# Mutational analysis of an antibody Fv designed against alkaline-shock protein

The target was alkaline-shock protein from Bacillales: MADNIGEIRIADNVVAVVAGVAVEEVSDVSVRSGGLYQDLAKKIQGGMKGINVSILDGRVTIDLRISVRYGVPIHHACNTLQKKVKETVEHITGLFVEAINVRVDTIEL

The starting Fv, with heavy (HC) and light (LC) chains each numbered sequentially, was: VH: QVQLVQSGAEVKKPGASVKVSCKASGYTGPIILDHWVRQAPGQGLEWMGTILPSDGKTNYAQKFQGRVSMTRDTSTSTVYMELSSLRYEDTAVYYCARLELDVEIGKHSDIYRDYIYWGQGTLVTVSS VL: QSVLTQPASVSGSPGQSITISCTGTSSEFGNPDDVSWYQQHPGKAPKLMIYEVSKRASGVSSRFSGSKSGNTASLTISGLQAEDEADYYCFSSRDVVVLVFGGGTKLTVL

Computed backbone of the complex, before any changes:
């Protein structure tokens, strides 16, 4: 378990970037903005804030903390996001996504 | 739980303004939206608008746009609704209604909770 | 704003069961857990009775039950008592920034 953390963290970063790209493709949601890293993350990769990835035995779990835009049906938006992230990550990385967990932290007016 | 205590009844003349306060106490959920809803005598509920106490952003019903202003004071956990250019038909009980939202959608189970807690109401009478 | 459709009034005798309907569109009632019911006695603020379609709020009598079929939600009150005489509102949780609710139903206990 512990001996895989380093190798998983390298793969975790790749999965997190792919997940970030997928989140940006879903309208009306965004990952929680993280302040100081925001400009750099935008320029290089999708950013790490609001996206937490863990990989165990080839099974990927992705935790997302998001903001949802005003007026959007929240449950539907979360389900759309889950579907998009799972599809994109599995397609690009070949890994099996076991879970996409979404927590709504804010509503954007 | 959450308690919402509103300011007392008011009598106003047409053309005046009224400002109703709503003080919250008790623990609240991670996302809070404070609504204002009024009820004219013998009528149903009418939504007026929403304020997010966390950042003060507002969304007003189109009917009240231009006459309503919602603000908050985070240091006292109080939100305010001000209605200007009062008319006789603005006679109503005005309620603050706090929506607590807790949303987590995941593999094993989903949490979606949106409880509304109501203040006791504030009667505003507009008469000449 | 969107309005859910409720009958203006219903009535029943003590001990009977009554049902109050609330009809929305699929956009208002598209989620399985998206209906709540509030009771309002004269001069009082609304009180939560049922949330997530069928779950009773704390302290609410088991005489109150809720269900939904298609785009129509129902509040059923069994063993009707005089204290149940009140206005009843259904709410949709589709949009939390705008409250969406019905016109209310006056329940009379005869």
């Amino acid at each position: 378990m512990a001996d895989n953390i380093g190798e998983i963290r390298i793969a975790d970063n790749v999965v997190a970037v792919v997940a970030g790209v997928a989140v940006e493709e879903v309208s009306d949601v965004s990952v929680r903005s993280g302040g100081l890293y925001q400009d750099l993350a935008k320029k290089i990769q999708g950013g790490m804030k609001g996206i937490n990835v863990s990989i165990l035995d080839g099974r990927v779990t992705i935790d997302l903390r998001i903001s949802v835009r005003y007026g959007v049906p929240i449950h539907h938006a979360c389900n759309t996001l889950q579907k998009k992230v799972k599809e994109t990550v599995e397609h690009i990385t070949g890994l099996f996504v076991e879970a996409i967990n979404v927590r709504v932290d804010t509503i954007e007016l | 739980q959450v308690q919402l205590v509103q300011s007392g009844a008011e009598v106003k003349k047409p053309g005046a303004s009224v400002k109703v306060s709503c003080k919250a106490s008790g623990y609240t959920g991670p996302i809070i939206l404070d609504h204002w809803v009024r009820q004219a005598p013998g009528q149903g509920l009418e939504w007026m608008g929403t304020i997010l106490p966390s950042d003060g952003k507002t969304n007003y019903a189109q009917k009240f746009q231009g006459r309503v202003s919602m603000t908050r004071d985070t240091s006292t956990s109080t939100v305010y609704m001000e209605l200007s250019s009062l008319r006789y038909e603005d006679t109503a009980v005005y309620y603050c209604a706090r929506l607590e939202l807790d949303v987590e959608i995941g593999k094993h189970s989903d949490i979606y909770r949106d409880y509304i807690y109501w203040g006791q109401g504030t009667l505003v009478t507009v008469s000449s | 704003q969107s309005v859910l459709t409720q009958p203006a009034s219903v009535s029943g005798s003590p001990g009977q069961s009554i049902t109050i309907s609330c009809t929305g569109t699929s956009s208002e009632f598209g989620n399985p857990d998206d209906v709540s019911w509030y009771q309002q006695h004269p001069g009082k603020a609304p009180k939560l009775m049922i949330y997530e379609v069928s779950k009773r709020a704390s302290g609410v009598s088991s005489r109150f039950s809720g269900s939904k079929s298609g785009n129509t939600a129902s509040l059923t009150i069994s063993g009707l008592q005089a204290e149940d005489e009140a206005d009843y509102y259904c709410f949709s949780s589709r949009d939390v920034v705008v409250l969406v609710f019905g016109g209310g139903t006056k329940l009379t206990v005869l």

All structures and outcomes were computed rather than measured, and real binding may differ.

## 1. HC L52F + HC L101F

In the starting design, the initial reference, HC L52 rested against target L109 and HC L101 against target I107. Replacing both with phenylalanine was predicted to weaken binding greatly. No reliable complex emerged, perhaps because at least one site could not accommodate a rigid ring.

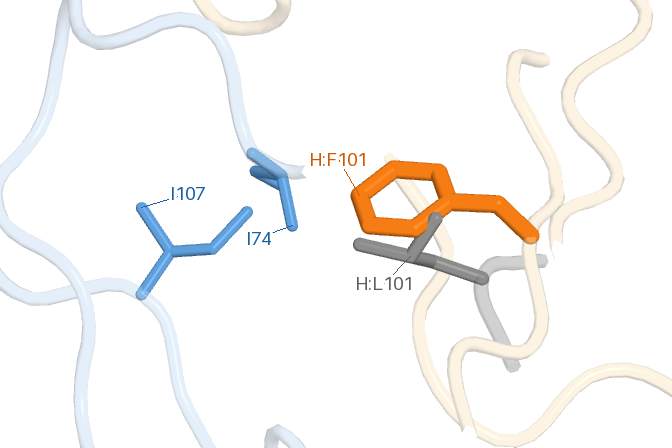
HC L101F is shown near target I74 and I107, with the old side chain gray, the new one orange and target residues blue. Throughout, dashed lines are the polar contacts of just the one model drawn; the text counts only contacts that most of the models share.

## 2. HC D102E + HC E104Y

HC D102 and E104, in CDR-H3, both formed salt bridges with target R103. Checked in silico, the double mutant looked like an upgrade and became the reference. HC E102 kept its bridge, while HC Y104 lay against target N101 and R103. One acid apparently sufficed, leaving the ring to cover the strand surface.

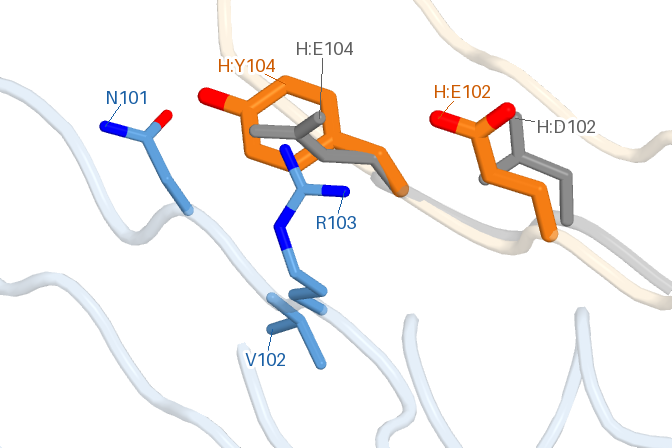
HC D102E + HC E104Y is shown with target N101, V102 and R103.

## 3. HC G106E + HC K107G + LC V97T

HC G106 grazed target Q82, I100 and N101, and LC V97 contacted target Y70 and L109. HC K107 paired with target E98, touched A99 and made a backbone hydrogen bond to N101. Together, the mutations severely compromised predicted affinity. No dependable pose remained, possibly because an acid arrived near target E98 just as the lysine was removed.

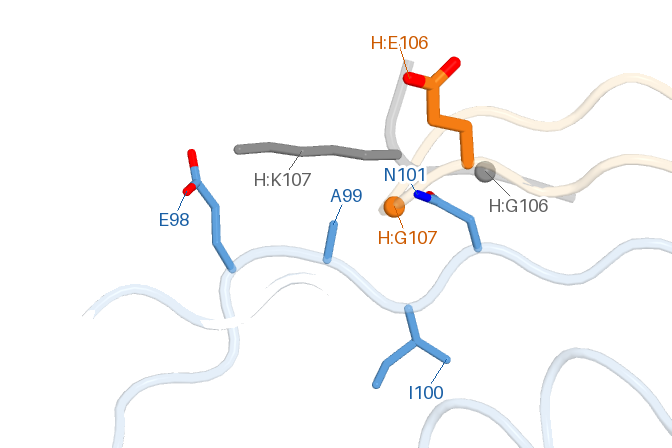
HC G106E + HC K107G is shown with target E98, A99, I100 and N101.

## 4. HC I105F + LC F29M + LC R94P

HC I105 packed against target helix residues H75 and C78, with backbone hydrogen bonds to Q82 and V102. LC F29 had no stable contact, and LC R94 skimmed target V72 and P73. For predicted binding, the combination was beneficial, and it became the reference.

HC F105 preserved the isoleucine's contacts, and LC M29 remained unengaged. LC P94 met target P73 and formed a main-chain hydrogen bond with I74, which LC V96 now also touched. Proline may have steadied CDR-L3, although its contribution was not isolated.

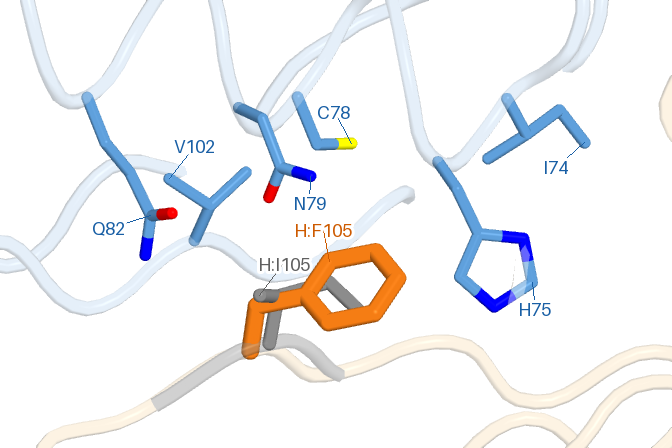
HC I105F is shown with target I74, H75, C78, N79, Q82 and V102.

## 5. HC V103S + LC S27D

HC V103 sat against target I74 and V104, pairing backbones with the latter, while LC S27 brushed target P73. The mutations were predicted to weaken binding sharply. The model found no convincing complex, plausibly because serine was too small and polar for valine's hydrophobic site.

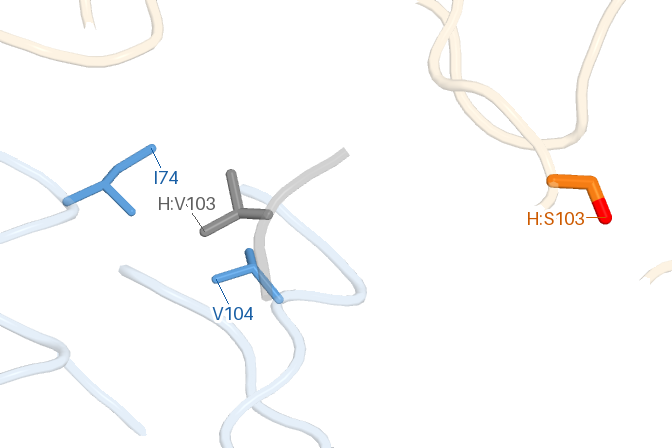
HC V103S is shown near target I74 and V104, with the mutant overlaid on the reference pose.

## 6. HC I31F + HC G106D

HC I31, in CDR-H1, contacted target V104 and D105, and HC G106 lay at the edge of target N101. In silico, this pair looked like a major downgrade. Its binding mode was unresolved. The ring may have crowded the target strand, or CDR-H3 may have needed glycine's flexibility.

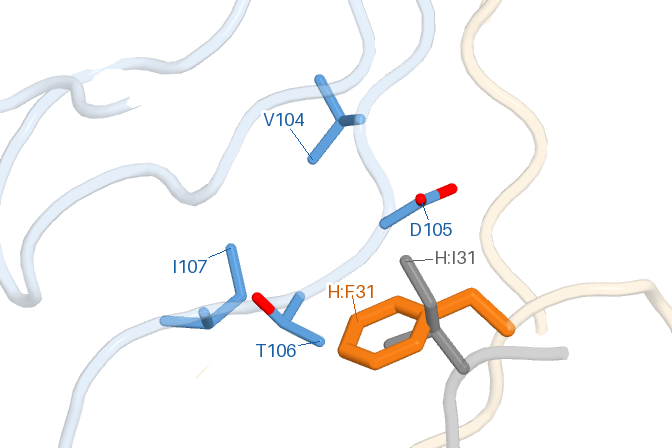
HC I31F is shown with target V104, D105, T106 and I107.

## 7. HC V103N + LC D95N

HC V103 engaged target I74 and V104, while LC D95 ran loosely along target Y70 to I74. Introducing both asparagines left predicted affinity badly compromised. As with serine at HC 103, no credible pose emerged, suggesting a need for nonpolar packing there, though both mutants also carried LC changes.

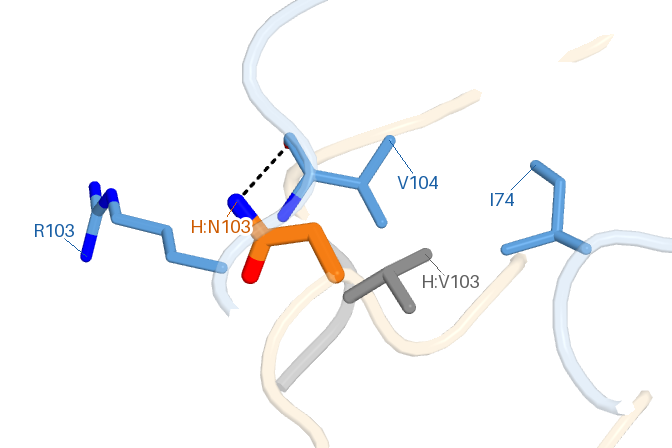
HC V103N is shown with target I74, R103 and V104.

## 8. HC L52W + HC Y112A + LC P94G

HC L52 touched target L109, and HC Y112 covered target I74 and H75. LC P94 contacted target P73 and bonded to the I74 backbone. For modelled binding, the three mutations were highly detrimental. No trustworthy complex formed, and added bulk, lost aromatic packing or a looser CDR-L3 could each have been responsible.

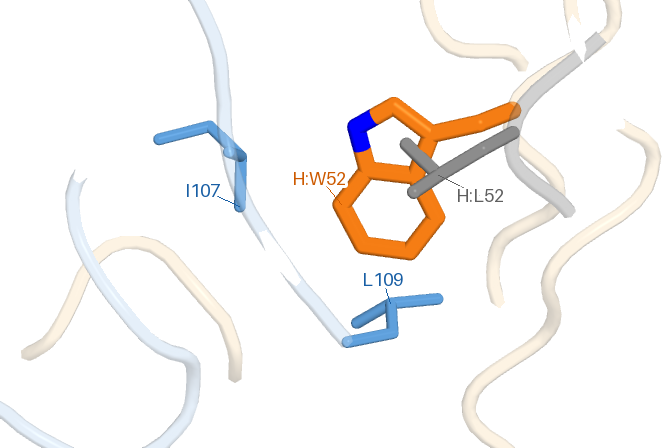
HC L52W is shown near target I107 and L109, with the mutant overlaid on the reference pose.

## 9. HC T58I + HC N59H

In CDR-H2, HC T58 scarcely reached target L109, while HC N59 packed against and hydrogen-bonded to target Y70. The mutations left predicted binding essentially unchanged, and the reference was kept. HC I58 stayed peripheral, and HC H59 reproduced asparagine's interactions, as its polar ring allows. HC residues 52–54 gained contacts along target T106 to E108, perhaps offset by LC V97 losing target L109.

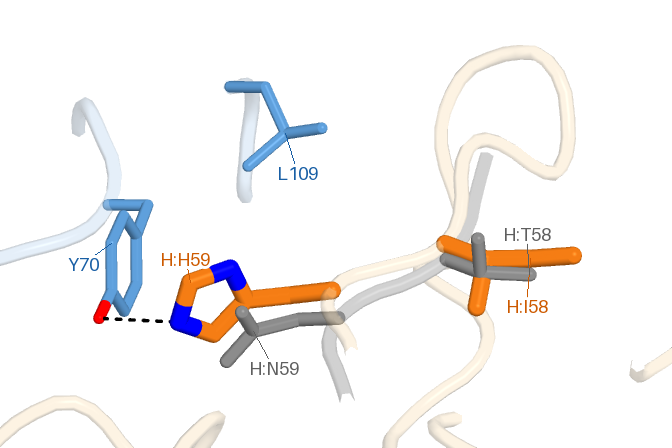
HC T58I + HC N59H is shown with target Y70 and L109.

## 10. HC F105Q + HC G106R

HC F105 lay against target H75 and C78, and HC G106 only grazed target N101. Computationally, this mutant looked like a substantial downgrade. HC Q105 kept the backbone bonds and added hydrogen bonds to target H75, N79 and Q82, while HC R106 leaned on target N101. However, HC K107 lost its links to target E98 and N101. The new polar contacts probably could not repay the lost hydrophobic packing or the disturbance to the loop.

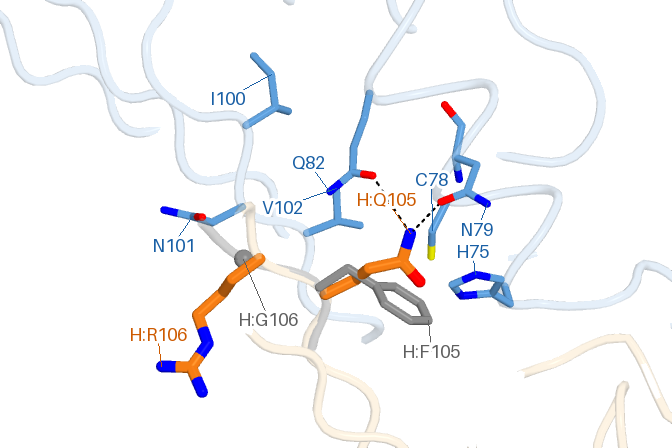
HC F105Q + HC G106R is shown with target H75, C78, N79, Q82, I100, N101 and V102.

## 11. HC Y104F + HC K107L

HC Y104 covered target N101 to R103, and HC K107 contacted target E98, A99 and N101. With both mutations, predicted affinity was roughly conserved, so the reference stood. HC F104 covered the same residues, and HC L107 kept the packing and backbone bond without the E98 salt bridge. Neither the hydroxyl nor the charge therefore appeared essential.

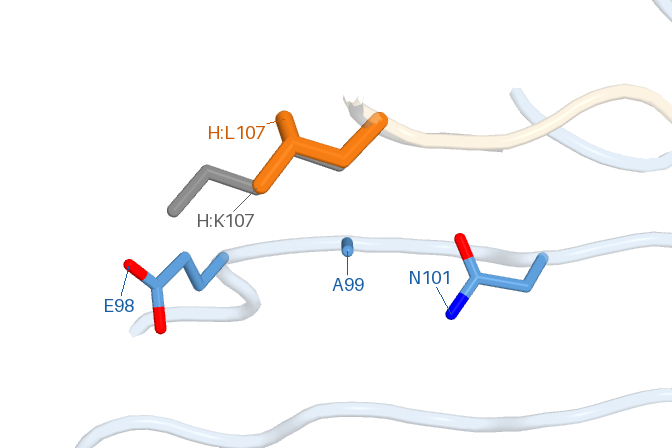
HC K107L is shown with target E98, A99 and N101.

## 12. LC E28G + LC V96G

LC E28 made no lasting contact, whereas LC V96 packed against target I74 and I107. For predicted binding, the glycines were beneficial, and this mutant became the reference. LC G28 remained unengaged and LC G96 barely reached target I74, but LC D95 gained a hydrogen bond to the target G71 backbone. A more flexible CDR-L3 may have settled better against the target loop.

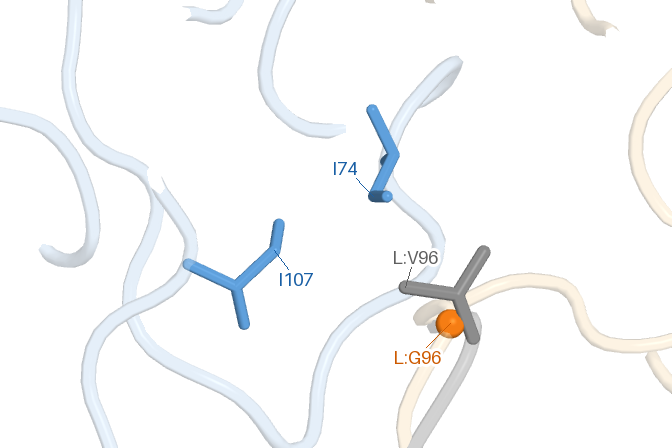
LC V96G is shown with target I74 and I107.

## 13. HC P30K + HC K57F + HC Y104H

HC P30 brushed target D105, HC K57 rested on target L109, and HC Y104 spanned target N101 to R103. The mutations were predicted to weaken binding drastically. With no reliable pose, the cause was unclear, although histidine offers less hydrophobic surface than either ring tolerated at HC 104.

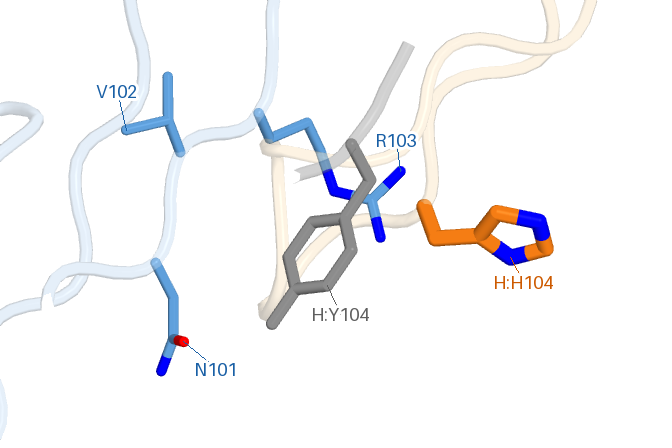
HC Y104H is shown near target N101, V102 and R103, with the mutant overlaid on the reference pose.

## 14. HC L52E + LC V97L

HC L52 and LC V97 both touched target L109, and the valine also met target Y70. In silico, the pair looked like a large downgrade. HC E52 placed a charge against hydrophobic target L109, while LC L97 kept target Y70 but exchanged L109 for I74 and I107. LC G96 gained backbone bonds to target G71 and V72, but LC P94 and D95 lost their interactions, suggesting an unfavorable rearrangement of CDR-L3.

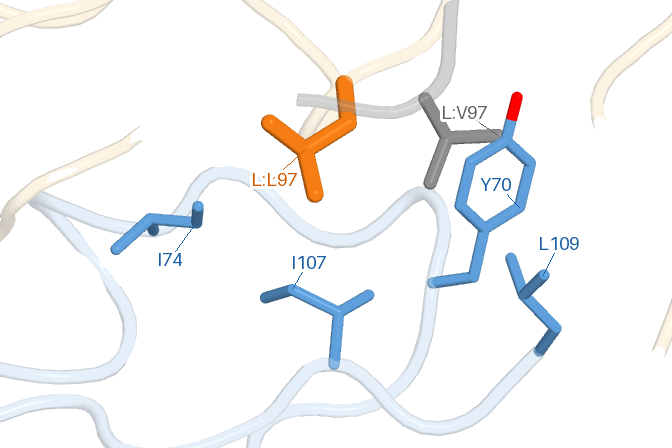
LC V97L is shown with target Y70, I74, I107 and L109.

## The final design and the target's preferences

Mutant 12 was the best overall, with a confidently modelled interface and far better predicted binding than the start. It carried HC D102E + E104Y + I105F and LC E28G + F29M + R94P + V96G.

Its sequence was: VH: QVQLVQSGAEVKKPGASVKVSCKASGYTGPIILDHWVRQAPGQGLEWMGTILPSDGKTNYAQKFQGRVSMTRDTSTSTVYMELSSLRYEDTAVYYCARLELEVYFGKHSDIYRDYIYWGQGTLVTVSS VL: QSVLTQPASVSGSPGQSITISCTGTSSGMGNPDDVSWYQQHPGKAPKLMIYEVSKRASGVSSRFSGSKSGNTASLTISGLQAEDEADYYCFSSPDGVVLVFGGGTKLTVL

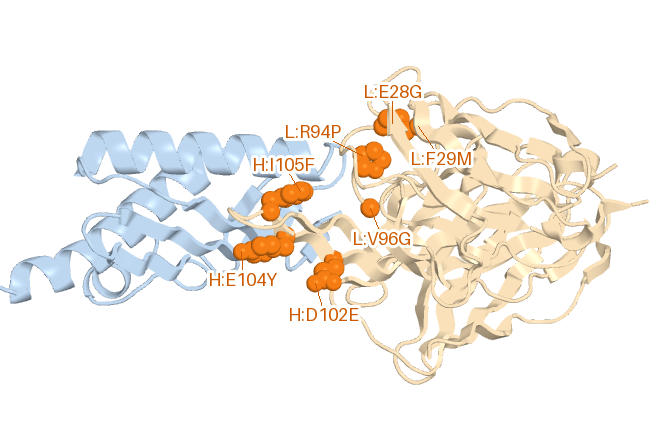
The final complex is shown with the target pale blue, the binder pale orange and the mutated side chains as orange spheres.

Because mutations always came in groups, preferences at single positions remained inferences. The predictions favored a CDR-H3 that paired backbones with target V102 and V104 while covering the adjacent helix. This called for an acid at HC 102 facing target R103, valine at HC 103 against target I74 and V104, tyrosine or phenylalanine at HC 104, and a hydrophobic residue at HC 105 against target H75 and C78. HC 107 accepted lysine or leucine.

Around this core, the predictions favored aliphatic residues at HC 31, HC 52, HC 101 and LC 97 against target V104, I107 and L109, with HC Y112 against target I74. Asparagine or histidine at HC 59 suited target Y70, and LC P94, D95 and G96 suited target G71 to I74. They disfavored mutants with polar residues at HC 103 or 105, charged replacements for HC G106, or aromatic or acidic residues at HC 52.